# Shaping an antibody Fv against the B120 lectin domain

The surface covered by this antibody Fv was a patch of strands and loops, with aromatic and aliphatic side chains lying beside a more polar, largely acidic stretch. It belonged to the bulb-type lectin domain of the G-type lectin S-receptor-like serine/threonine-protein kinase B120 from Arabidopsis thaliana. All structures and binding outcomes here were computed predictions, not measurements.

Target sequence: ANTIRRGESLRDGINHKPLVSPQKTFELGFFSPGSSTHRFLGIWYGNIEDKAVVWVANRATPISDQSGVLMISNDGNLVLLDGKNITVWSSNIESSTTNNNNRVVSIHDTGNFVLSETDTDRPIWESF

Starting binder: VH: QVQLQESGPGLVKPSQTLSLTCSFSGFSLSTSPARLGWIRQPSGKGLEWLAYILWNDFKLYNPSLKSRLTISKDTSKNQVSLKITSVTAADTAVYFCARLGAHGFDYWGQGTLVTVSS VL: DIQMTQSTSSLSASVGDRVTITCRASQRISNELAWYQQKPGKAVKLLIYYAKWLRSGVPSRFSGSGSGTDYTLTISSLQQEDFATYFCQQLSSLSLTFGQGTKLEIK

Backbone model:
């Protein structure tokens, strides 16, 4: 899958797969750098031998275990939560009283992670 | 203001190494998700992507030319360099540096002509 | 590699005309397509991304459309400053490729 819709989530853990762009050029998922047990949400190249992370959401605030959850919150932001439901990273879009149910986030073949309105495909937030 | 400017040798003899430098300002190549690359255009022909380099020093090359290309950066000087080994007349082109943003190559230099001739 | 074909290399039109430039990919590209404008002596400009969205500052007479393998750039009312060469480019694969270009000449 390449999208997360309202009411869906991407979860860390052995049994959960990353999001994969349509042509499989990029993946978005959880990883640990090197031998660290710290968990980060990132985007990496999908179709090359040397896996390279191009973007990290929670660079400043690692999650200490495999409890991370990425979802679209009630205010329409993309949020990363830890196992205590503490927000460790957010898209930080200025709040609106409308359009919260019309959002989807997608991993693109450019490596861009894009939060959009579903009815117009209008980009609201982009990782790049 | 994002600005990019290419510099190169103008004329290179066959079999030598072509070295190009892109000097840039108005953005940083030391932070995510910055990418900067090289594109060339032979006279009267289309555009050919050559390589780009990421903020974290990861490099991606055009597969058909990969064995002859080396891209590198010097973030303290805001420069990215490209080397092409064993040049022939087929390498005669205008060489552009350009930033690869979320939506494509969003800022380009004006290009520098390199002629491979004995 | 994904080949991008612009079957028309040169196109003549008059100011005020509606002009359509086409681009075909050798395989489906998920709308990851950009259009560029190139004028002699000037920096190349990115016009359109994701096949249909205008970059900030691009005049509204430019539009993009298409899906799958077939894409178009349209100028709804050609202006004198639109006289240029136009390139499409796919960003769906790691080996980035451009179309051959279409030179738009004013009659």
């Amino acid at each position: 899958a390449n999208t997360i819709r309202r009411g869906e989530s991407l979860r860390d853990g052995i049994n959960h797969k990353p999001l994969v762009s349509p042509q499989k050029t990029f993946e978005l998922g959880f990883f640990s750098p090197g031998s660290s047990t710290h968990r980060f949400l990132g985007i990496w190249y999908g179709n090359i031998e040397d896996k390279a992370v191009v973007w990290v959401a929670n660079r400043a605030t690692p999650i200490s275990d495999q409890s991370g959850v990425l979802m679209i919150s009630n205010d329409g932001n993309l949020v990363l939560l830890d196992g205590k439901n503490i927000t460790v990273w957010s898209s930080n879009i200025e709040s609106s009283t409308t359009n919260n149910n019309n959002r989807v986030v997608s991993i693109h073949d450019t490596g861009n992670f894009v939060l959009s309105e579903t009815d117009t495909d209008r980009p609201i937030w982009e990782s790049f | 203001q994002v600005q990019l400017q290419e510099s190169g040798p103008g004329l290179v003899k066959p079999s030598q190494t072509l070295s190009l430098t892109c000097s840039f300002s108005g953005f940083s190549l030391s932070t995510s998700p910055a990418r900067l690359g090289w594109i060339r255009q032979p006279s009267g022909k289309g555009l050919e992507w050559l390589a780009y380099i990421l903020w974290n020093d990861f490099k991606l090359y055009n597969p058909s030319l990969k064995s002859r290309l080396t891209i590198s950066k010097d973030t303290s000087k805001n420069q990215v360099s490209l080397k092409i080994t064993s040049v022939t007349a087929a390498d005669t082109a205008v060489y552009f540096c350009a930033r690869l943003g979320a939506h494509g190559f969003d800022y380009w230099g004006q290009g520098t002509l390199v002629t491979v001739s004995s | 590699d994904i080949q991008m074909t612009q079957s028309t290399s040169s196109l003549s039109a008059s100011v005020g005309d509606r002009v359509t430039i086409t681009c075909r990919a050798s395989q489906r590209i998920s709308n990851e397509l950009a259009w560029y404008q190139q004028k002699p002596g000037k920096a190349v400009k990115l016009l359109i991304y994701y096949a249909k969205w205008l970059r900030s500052g691009v005049p509204s007479r430019f539009s993009g459309s298409g899906s799958g393998t077939d894409y178009t750039l349209t100028i709804s009312s050609l202006q004198q400053e639109d006289f240029a060469t136009y390139f499409c480019q796919q960003l769906s694969s790691l080996s980035l490729t451009f179309g051959q270009g279409t030179k738009l000449e004013i009659k």

Numbering runs sequentially along each chain, with no antibody scheme. Binder residues carry VH or VL, and residues without a chain label belong to the target. Each step modified the template, meaning the best design so far.

## 1. VH Ala102Ser and VL Leu94Arg

VH Ala102 in CDR-H3 rested against target Phe128, and VL Leu94 in CDR-L3 against Thr25, Phe26 and Tyr45. The double variant was predicted to be a far worse binder than the template. No reliable pose emerged. Charge may have been costly beside those aromatic rings, but neither substitution was tested alone.

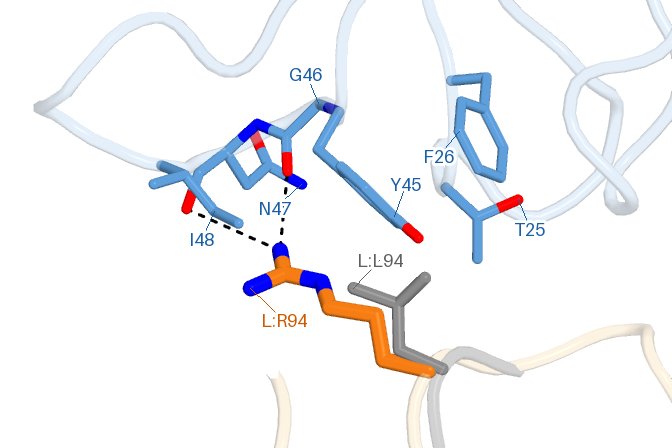
VL Leu94Arg near Thr25, Phe26 and Tyr45, with the old side chain gray, the new one orange and target residues blue. The close-ups each come from a single predicted structure, whose polar contacts are dashed; the text follows the consensus of the predictions, so the two can differ.

## 2. VL Glu32Lys

VL Glu32 in CDR-L1 lay against target His108 and hydrogen-bonded to it. The model said that lysine greatly weakened the interface. The binder could not be placed with confidence, perhaps because the charge reversal removed a hydrogen-bond acceptor for the histidine.

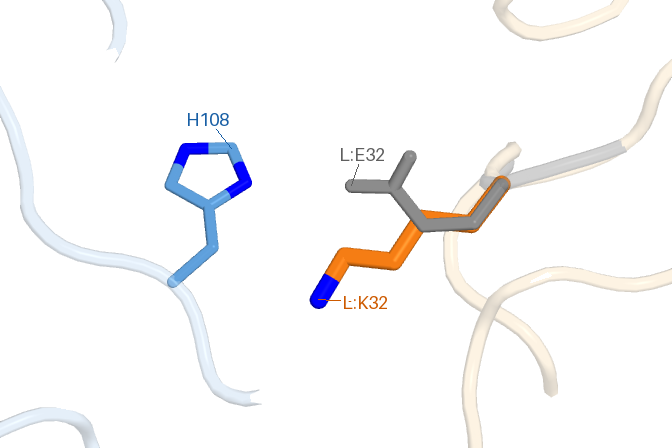
VL Glu32Lys beside target His108, with the old binder laid onto the new pose.

## 3. VH Pro33Lys

VH Pro33 in CDR-H1 contacted target Phe128. Against the template, predicted binding with lysine was weaker. The new side chain gave up that contact and approached Arg59, suggesting that nonpolar packing had been traded for repulsion between positive charges.

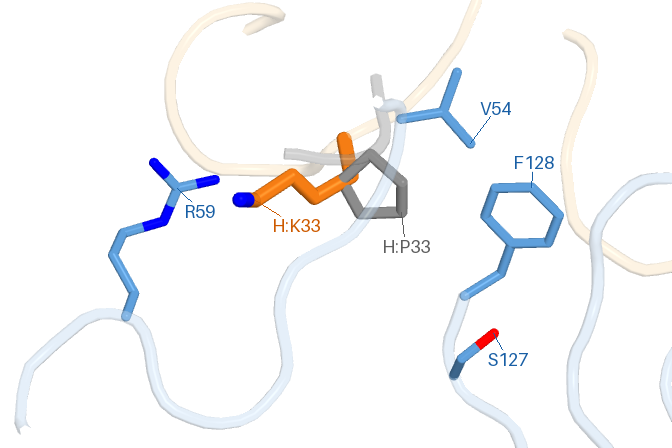
VH Pro33Lys among target Val54, Arg59 and Phe128.

## 4. VH Arg35Ile

VH Arg35 in CDR-H1 hydrogen-bonded to the backbone of target Thr110 and leaned on Phe128. The computed verdict on isoleucine was sharply worsened binding. No dependable pose was found. A short hydrocarbon cannot donate that bond and probably lacked arginine's reach.

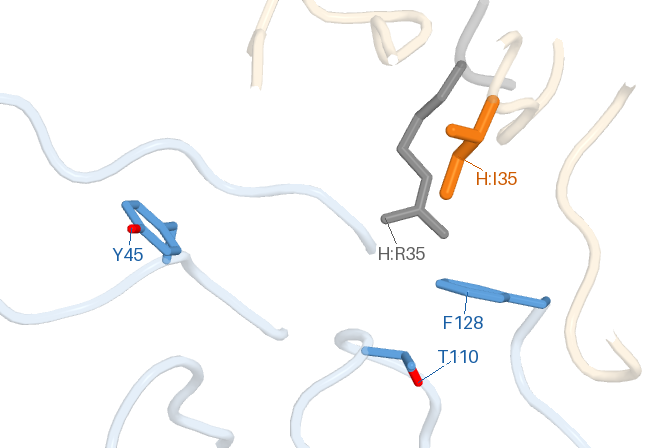
VH Arg35Ile with target Tyr45, Thr110 and Phe128.

## 5. VH Asn56Lys

VH Asn56 in CDR-H2 hydrogen-bonded to the backbone of target Val53. The lysine variant was predicted to bind about as well as the template, which was retained. Lysine lost the bond and sat near Arg59, while VH Leu54 gained contact with Tyr45. The bond therefore seemed dispensable.

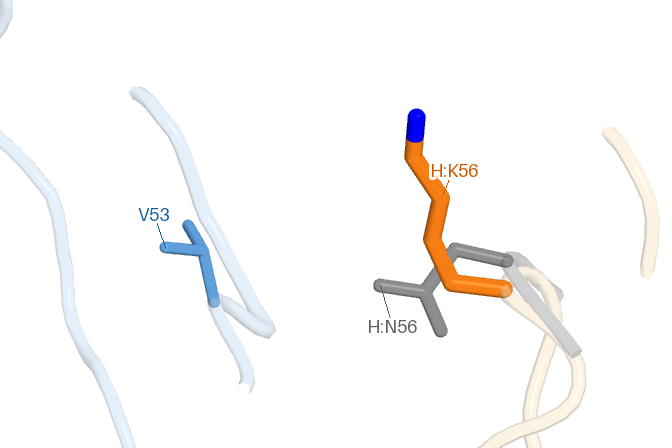
VH Asn56Lys beside target Val53.

## 6. VL Ser92Leu

VL Ser92 in CDR-L3 only grazed target Gln23, Thr25 and Asp109. In the model, leucine weakened the interface severely. There was no trustworthy pose to explain why, though a bulky nonpolar group may have fitted poorly among these polar neighbors.

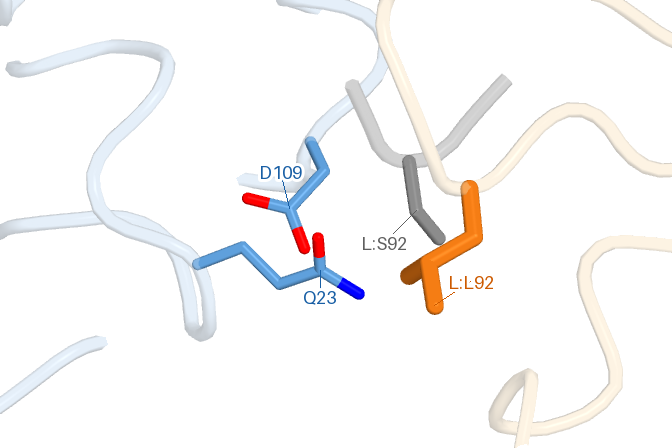
VL Ser92Leu with target Gln23 and Asp109.

## 7. VH Phe58Glu and VL Ile29Asn

VH Phe58 in CDR-H2 covered target Tyr45, Ile48 and Ala52, whereas VL Ile29 in CDR-L1 had no consistent target contact. Relative to the template, predicted binding was probably weaker. Glutamate kept only Ala52, and asparagine brushed Gln23. Lost hydrophobic coverage may have outweighed contacts gained elsewhere, although the two substitutions could not be separated.

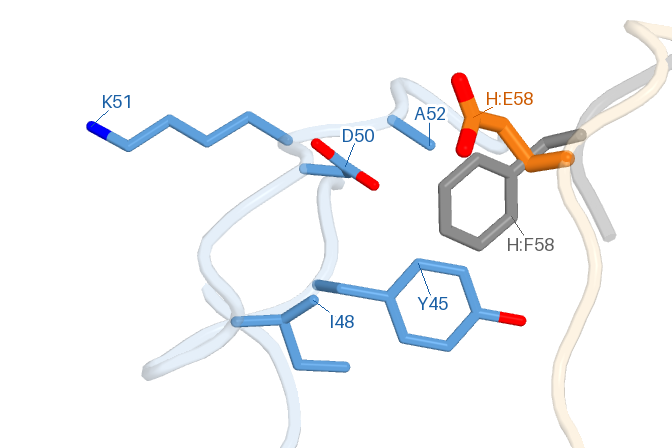
VH Phe58Glu near target Tyr45, Ile48 and Ala52.

## 8. VH Arg35Asn

Asparagine replaced VH Arg35, which spanned target Phe128 and the Thr110 backbone. The predicted verdict was much worsened binding, with no reliable pose. Since polar and nonpolar replacements fared alike, this template apparently needed arginine's length, its charged tip or both.

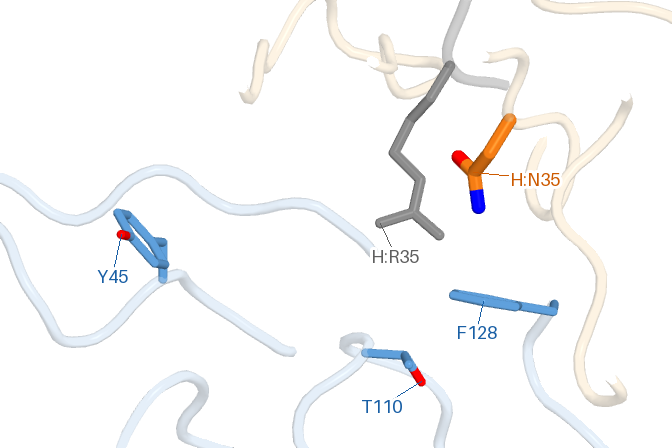
VH Arg35Asn with target Tyr45, Thr110 and Phe128.

## 9. VH Pro33Met and VL Trp53Phe

VH Pro33 touched target Phe128, and VL Trp53 in CDR-L2 lay along Asp121, Arg122 and Pro123. This variant was predicted to be a better binder than the template, and both substitutions were carried forward.

Methionine kept Phe128 and also reached target Val54 and Trp55, while phenylalanine preserved the contacts of the tryptophan it replaced. Wider packing by the flexible, nonpolar methionine was a plausible cause, but this step did not isolate it.

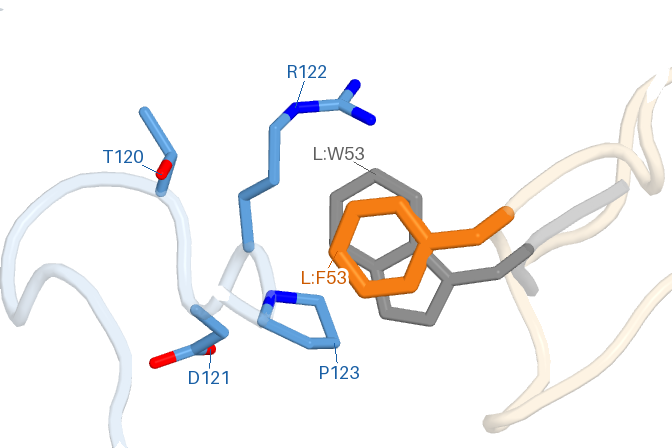
VL Trp53Phe alongside target Asp121, Arg122 and Pro123.

## 10. VL Tyr50Ser

VL Tyr50 in CDR-L2 packed against target His108 and Pro123 and hydrogen-bonded to Asn112 and Glu126. The model said that serine strengthened the interface slightly, and it entered the template.

Serine made no lasting contact, and several other interactions disappeared. However, VL Ser30 gained a hydrogen bond to Asp109, and VL Glu32 settled against Thr110. Removing the ring may have let the binder sit differently, though the contacts alone did not explain the gain.

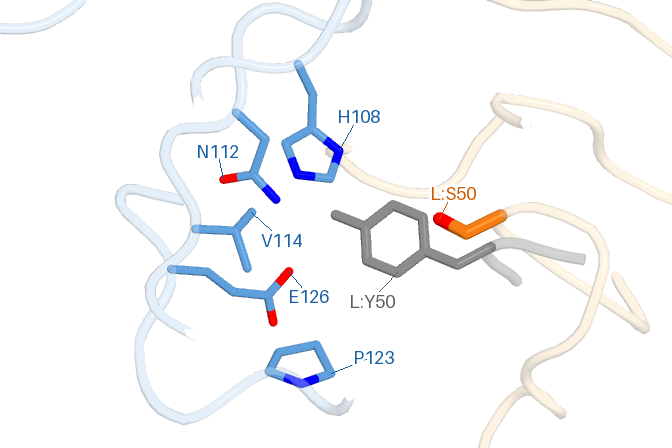
VL Tyr50Ser among target His108, Asn112, Pro123 and Glu126.

## 11. VH Ala102Ile

VH Ala102 now touched target Asn112 and Phe128. Compared with the template, predicted binding with isoleucine was stronger, so the substitution was kept.

Isoleucine held both contacts and added Thr110, probably filling space that a methyl group left open. VH Met33 exchanged target Trp55 for Phe26. The gain came even though VH Arg35 lost its bond to Thr110 and VH Leu54 left Val54.

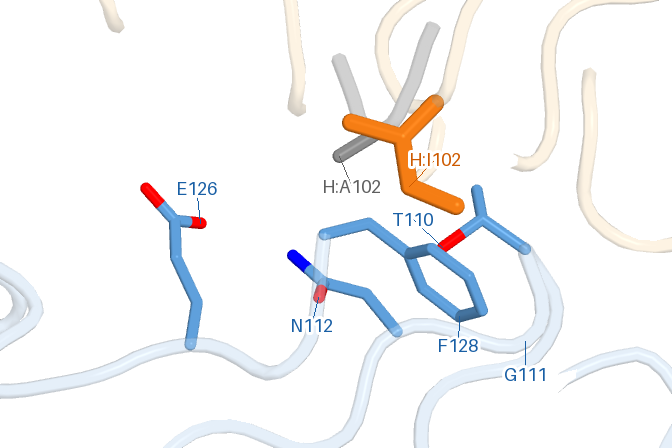
VH Ala102Ile with target Thr110, Asn112 and Phe128.

## 12. VH Phe58Ile

VH Phe58 still lay over target Tyr45, Ile48 and Ala52. The computed verdict on isoleucine was roughly steady binding, and the template stayed unchanged. Isoleucine retained Tyr45 and Ala52 as neighboring CDR-H2 residues gained contacts, suggesting that hydrophobic character mattered more here than an aromatic ring.

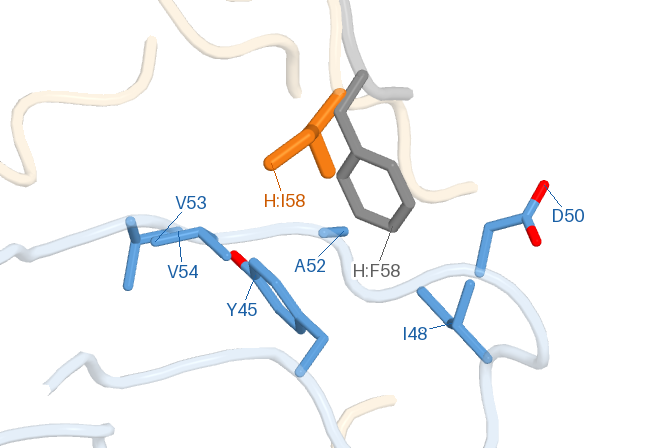
VH Phe58Ile near target Tyr45, Ile48 and Ala52.

## 13. VL Leu94Tyr

VL Leu94 nestled against target Thr25, Tyr45 and Ile48. The tyrosine variant was predicted to bind worse than the template. Yet it kept that packing and added hydrogen bonds to the Thr25 and Gly46 backbones. Accommodating the ring may have shifted the light chain, since VL Ser30 lost its bond to Asp109 and VL Lys52 its salt bridge with Asp121.

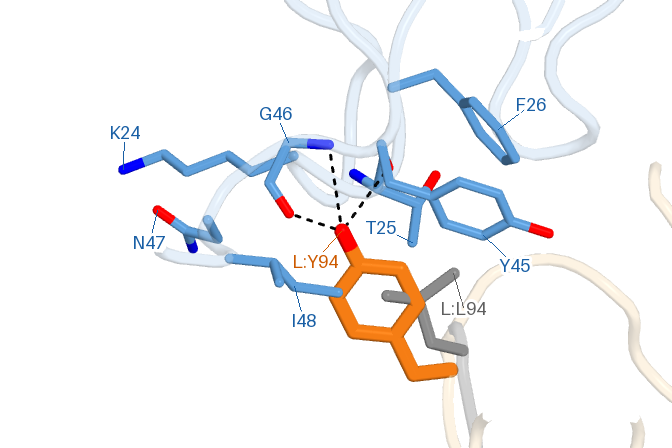
VL Leu94Tyr among target Thr25, Tyr45, Gly46 and Ile48.

## 14. VH Phe58Trp and VL Ser92Tyr

VH Phe58 contacted target Tyr45, Ile48 and Ala52, while VL Ser92 skimmed Gln23, Thr25 and Asp109. According to the model, the pair greatly weakened the interface. No convincing pose remained. Crowding at VL position 92 would agree with step 6, but the tryptophan could also have contributed.

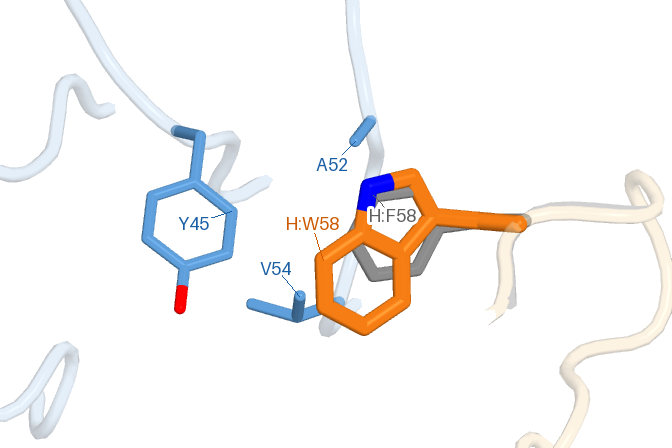
VH Phe58Trp near target Tyr45, Ala52 and Val54, with the old binder laid onto the new pose.

## 15. VH Thr31Leu

VH Thr31 in CDR-H1 made only glancing contact with target Val54. Set against the template, the leucine variant was weaker in predicted binding. Leucine merely brushed Arg59, and VL Leu94 lost Ile48. Other contacts were gained, so the cause remained unclear.

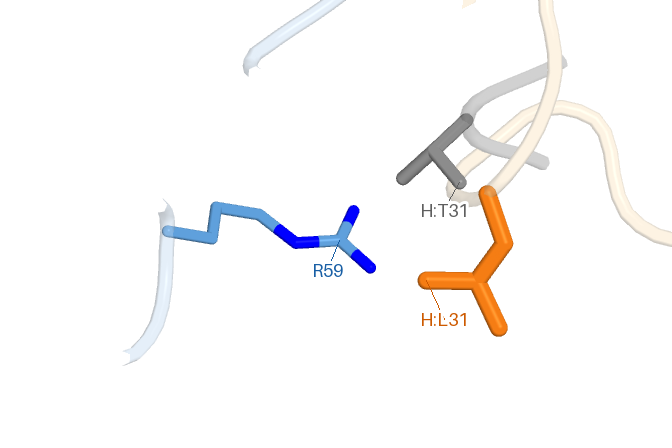
VH Thr31Leu beside target Arg59.

## 16. VL Phe53Thr

By this point VL Phe53 only grazed target Asp121. The verdict on threonine was about steady predicted binding, and the template kept phenylalanine. Threonine made no persistent contact, and the VL Lys52 salt bridge was lost while contacts formed elsewhere. The ring apparently contributed little in this template.

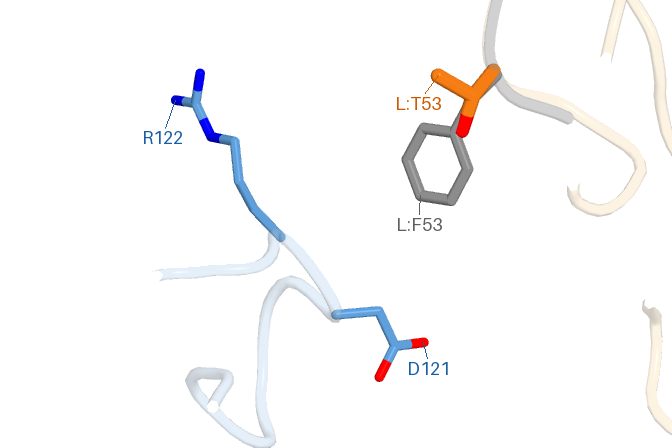
VL Phe53Thr with target Asp121 and Arg122.

## 17. VL Leu91His

VL Leu91 in CDR-L3 lightly touched target Asp109 and Thr110. The histidine variant was predicted to be a far worse binder than the template. Histidine pressed against Thr110, while VH Ile102 lost that residue and VH Met33 lost Phe26. The polar ring may have disrupted useful heavy-chain packing, despite new contacts nearby.

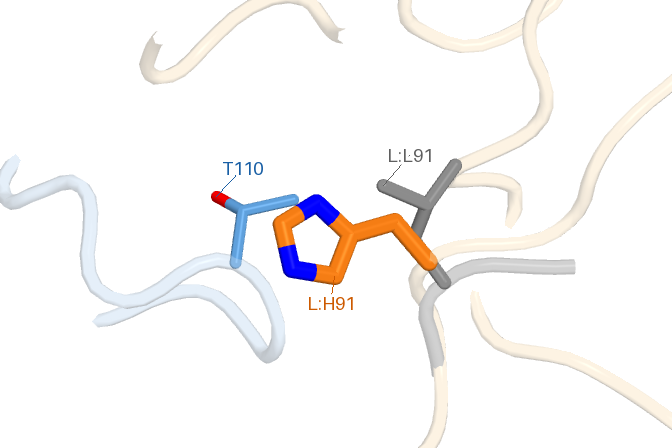
VL Leu91His beside target Thr110.

## 18. VH His103Lys

VH His103 in CDR-H3 had only marginal contact with target Asn112 and Glu126. The model said that lysine weakened the interface drastically, and it gave no reliable pose. A nearby glutamate was evidently not enough to favor a positive charge, but the contacts did not account for so large a loss.

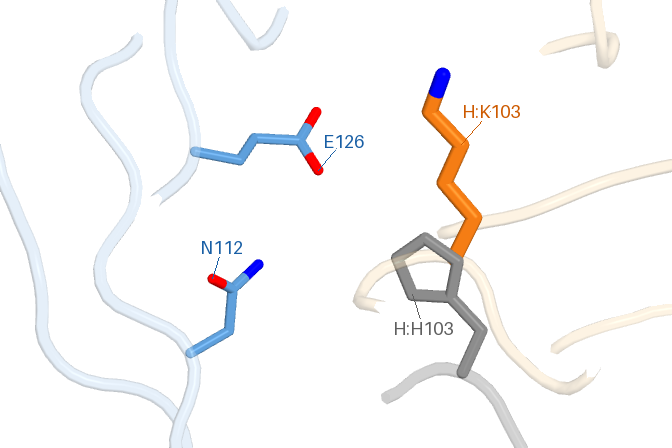
VH His103Lys with target Asn112 and Glu126.

## 19. VH Met33Ile

VH Met33 reached target Phe26, Val54 and Phe128. Versus the template, predicted binding with isoleucine was weaker. It retained Val54 and Phe128 but missed Phe26. Taken with the proline and lysine variants, this suggested a preference for a side chain both long and uncharged.

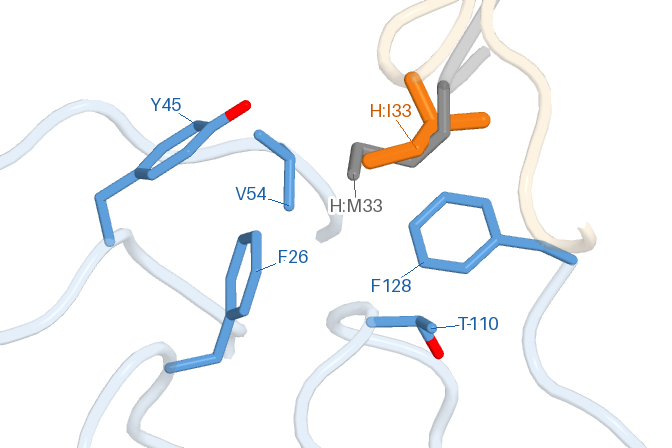
VH Met33Ile among target Phe26, Val54 and Phe128.

## The resulting design and the target's preferences

The best design overall came from step 11 and carried VH Pro33Met, VH Ala102Ile, VL Tyr50Ser and VL Trp53Phe. It was predicted to bind far better than the starting Fv, with moderate confidence in the modeled interface.

Final binder: VH: QVQLQESGPGLVKPSQTLSLTCSFSGFSLSTSMARLGWIRQPSGKGLEWLAYILWNDFKLYNPSLKSRLTISKDTSKNQVSLKITSVTAADTAVYFCARLGIHGFDYWGQGTLVTVSS VL: DIQMTQSTSSLSASVGDRVTITCRASQRISNELAWYQQKPGKAVKLLIYSAKFLRSGVPSRFSGSGSGTDYTLTISSLQQEDFATYFCQQLSSLSLTFGQGTKLEIK

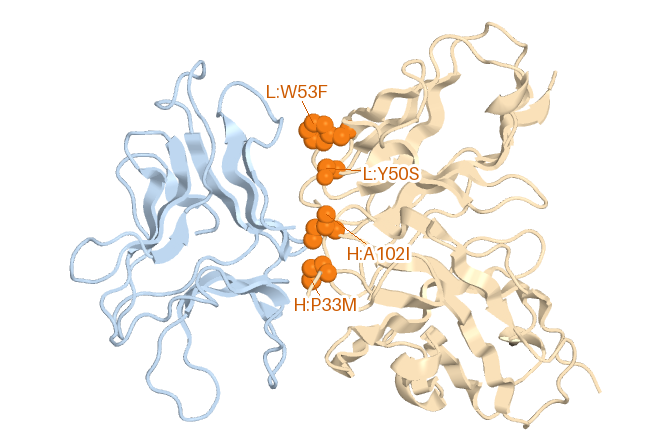
The whole final complex, with the target pale blue, the binder pale orange and side chains that differ from the start as orange spheres.

The predictions favored nonpolar packing around target Phe128, with a long methionine at VH 33 reaching Phe26 and Val54, and isoleucine at VH 102 reaching Thr110 and Asn112. Around target Tyr45, which hydrogen-bonded to VH Tyr52, they favored phenylalanine or isoleucine at VH 58 and leucine over tyrosine at VL 94.

On the polar side, they favored keeping VL Glu32 opposite His108. Further modeled links joined VL Ser30 to Asp109, VL Lys52 to Asp121 and the VL Arg28 backbone to Gln23. Serine was slightly preferred to tyrosine at VL 50, while VH 56 and VL 53 tolerated the replacements tried.

The predictions argued against lysine at VH 33, VH 103 or VL 32, shorter replacements for VH Arg35, leucine at VH 31, histidine at VL 91 and bulk at VL 92. Several of these positions hardly touched the target, so light contact was no guarantee of freedom to substitute. Overall, the predictions favored extending the heavy chain's hydrophobic packing around Phe128 while preserving CDR-L3.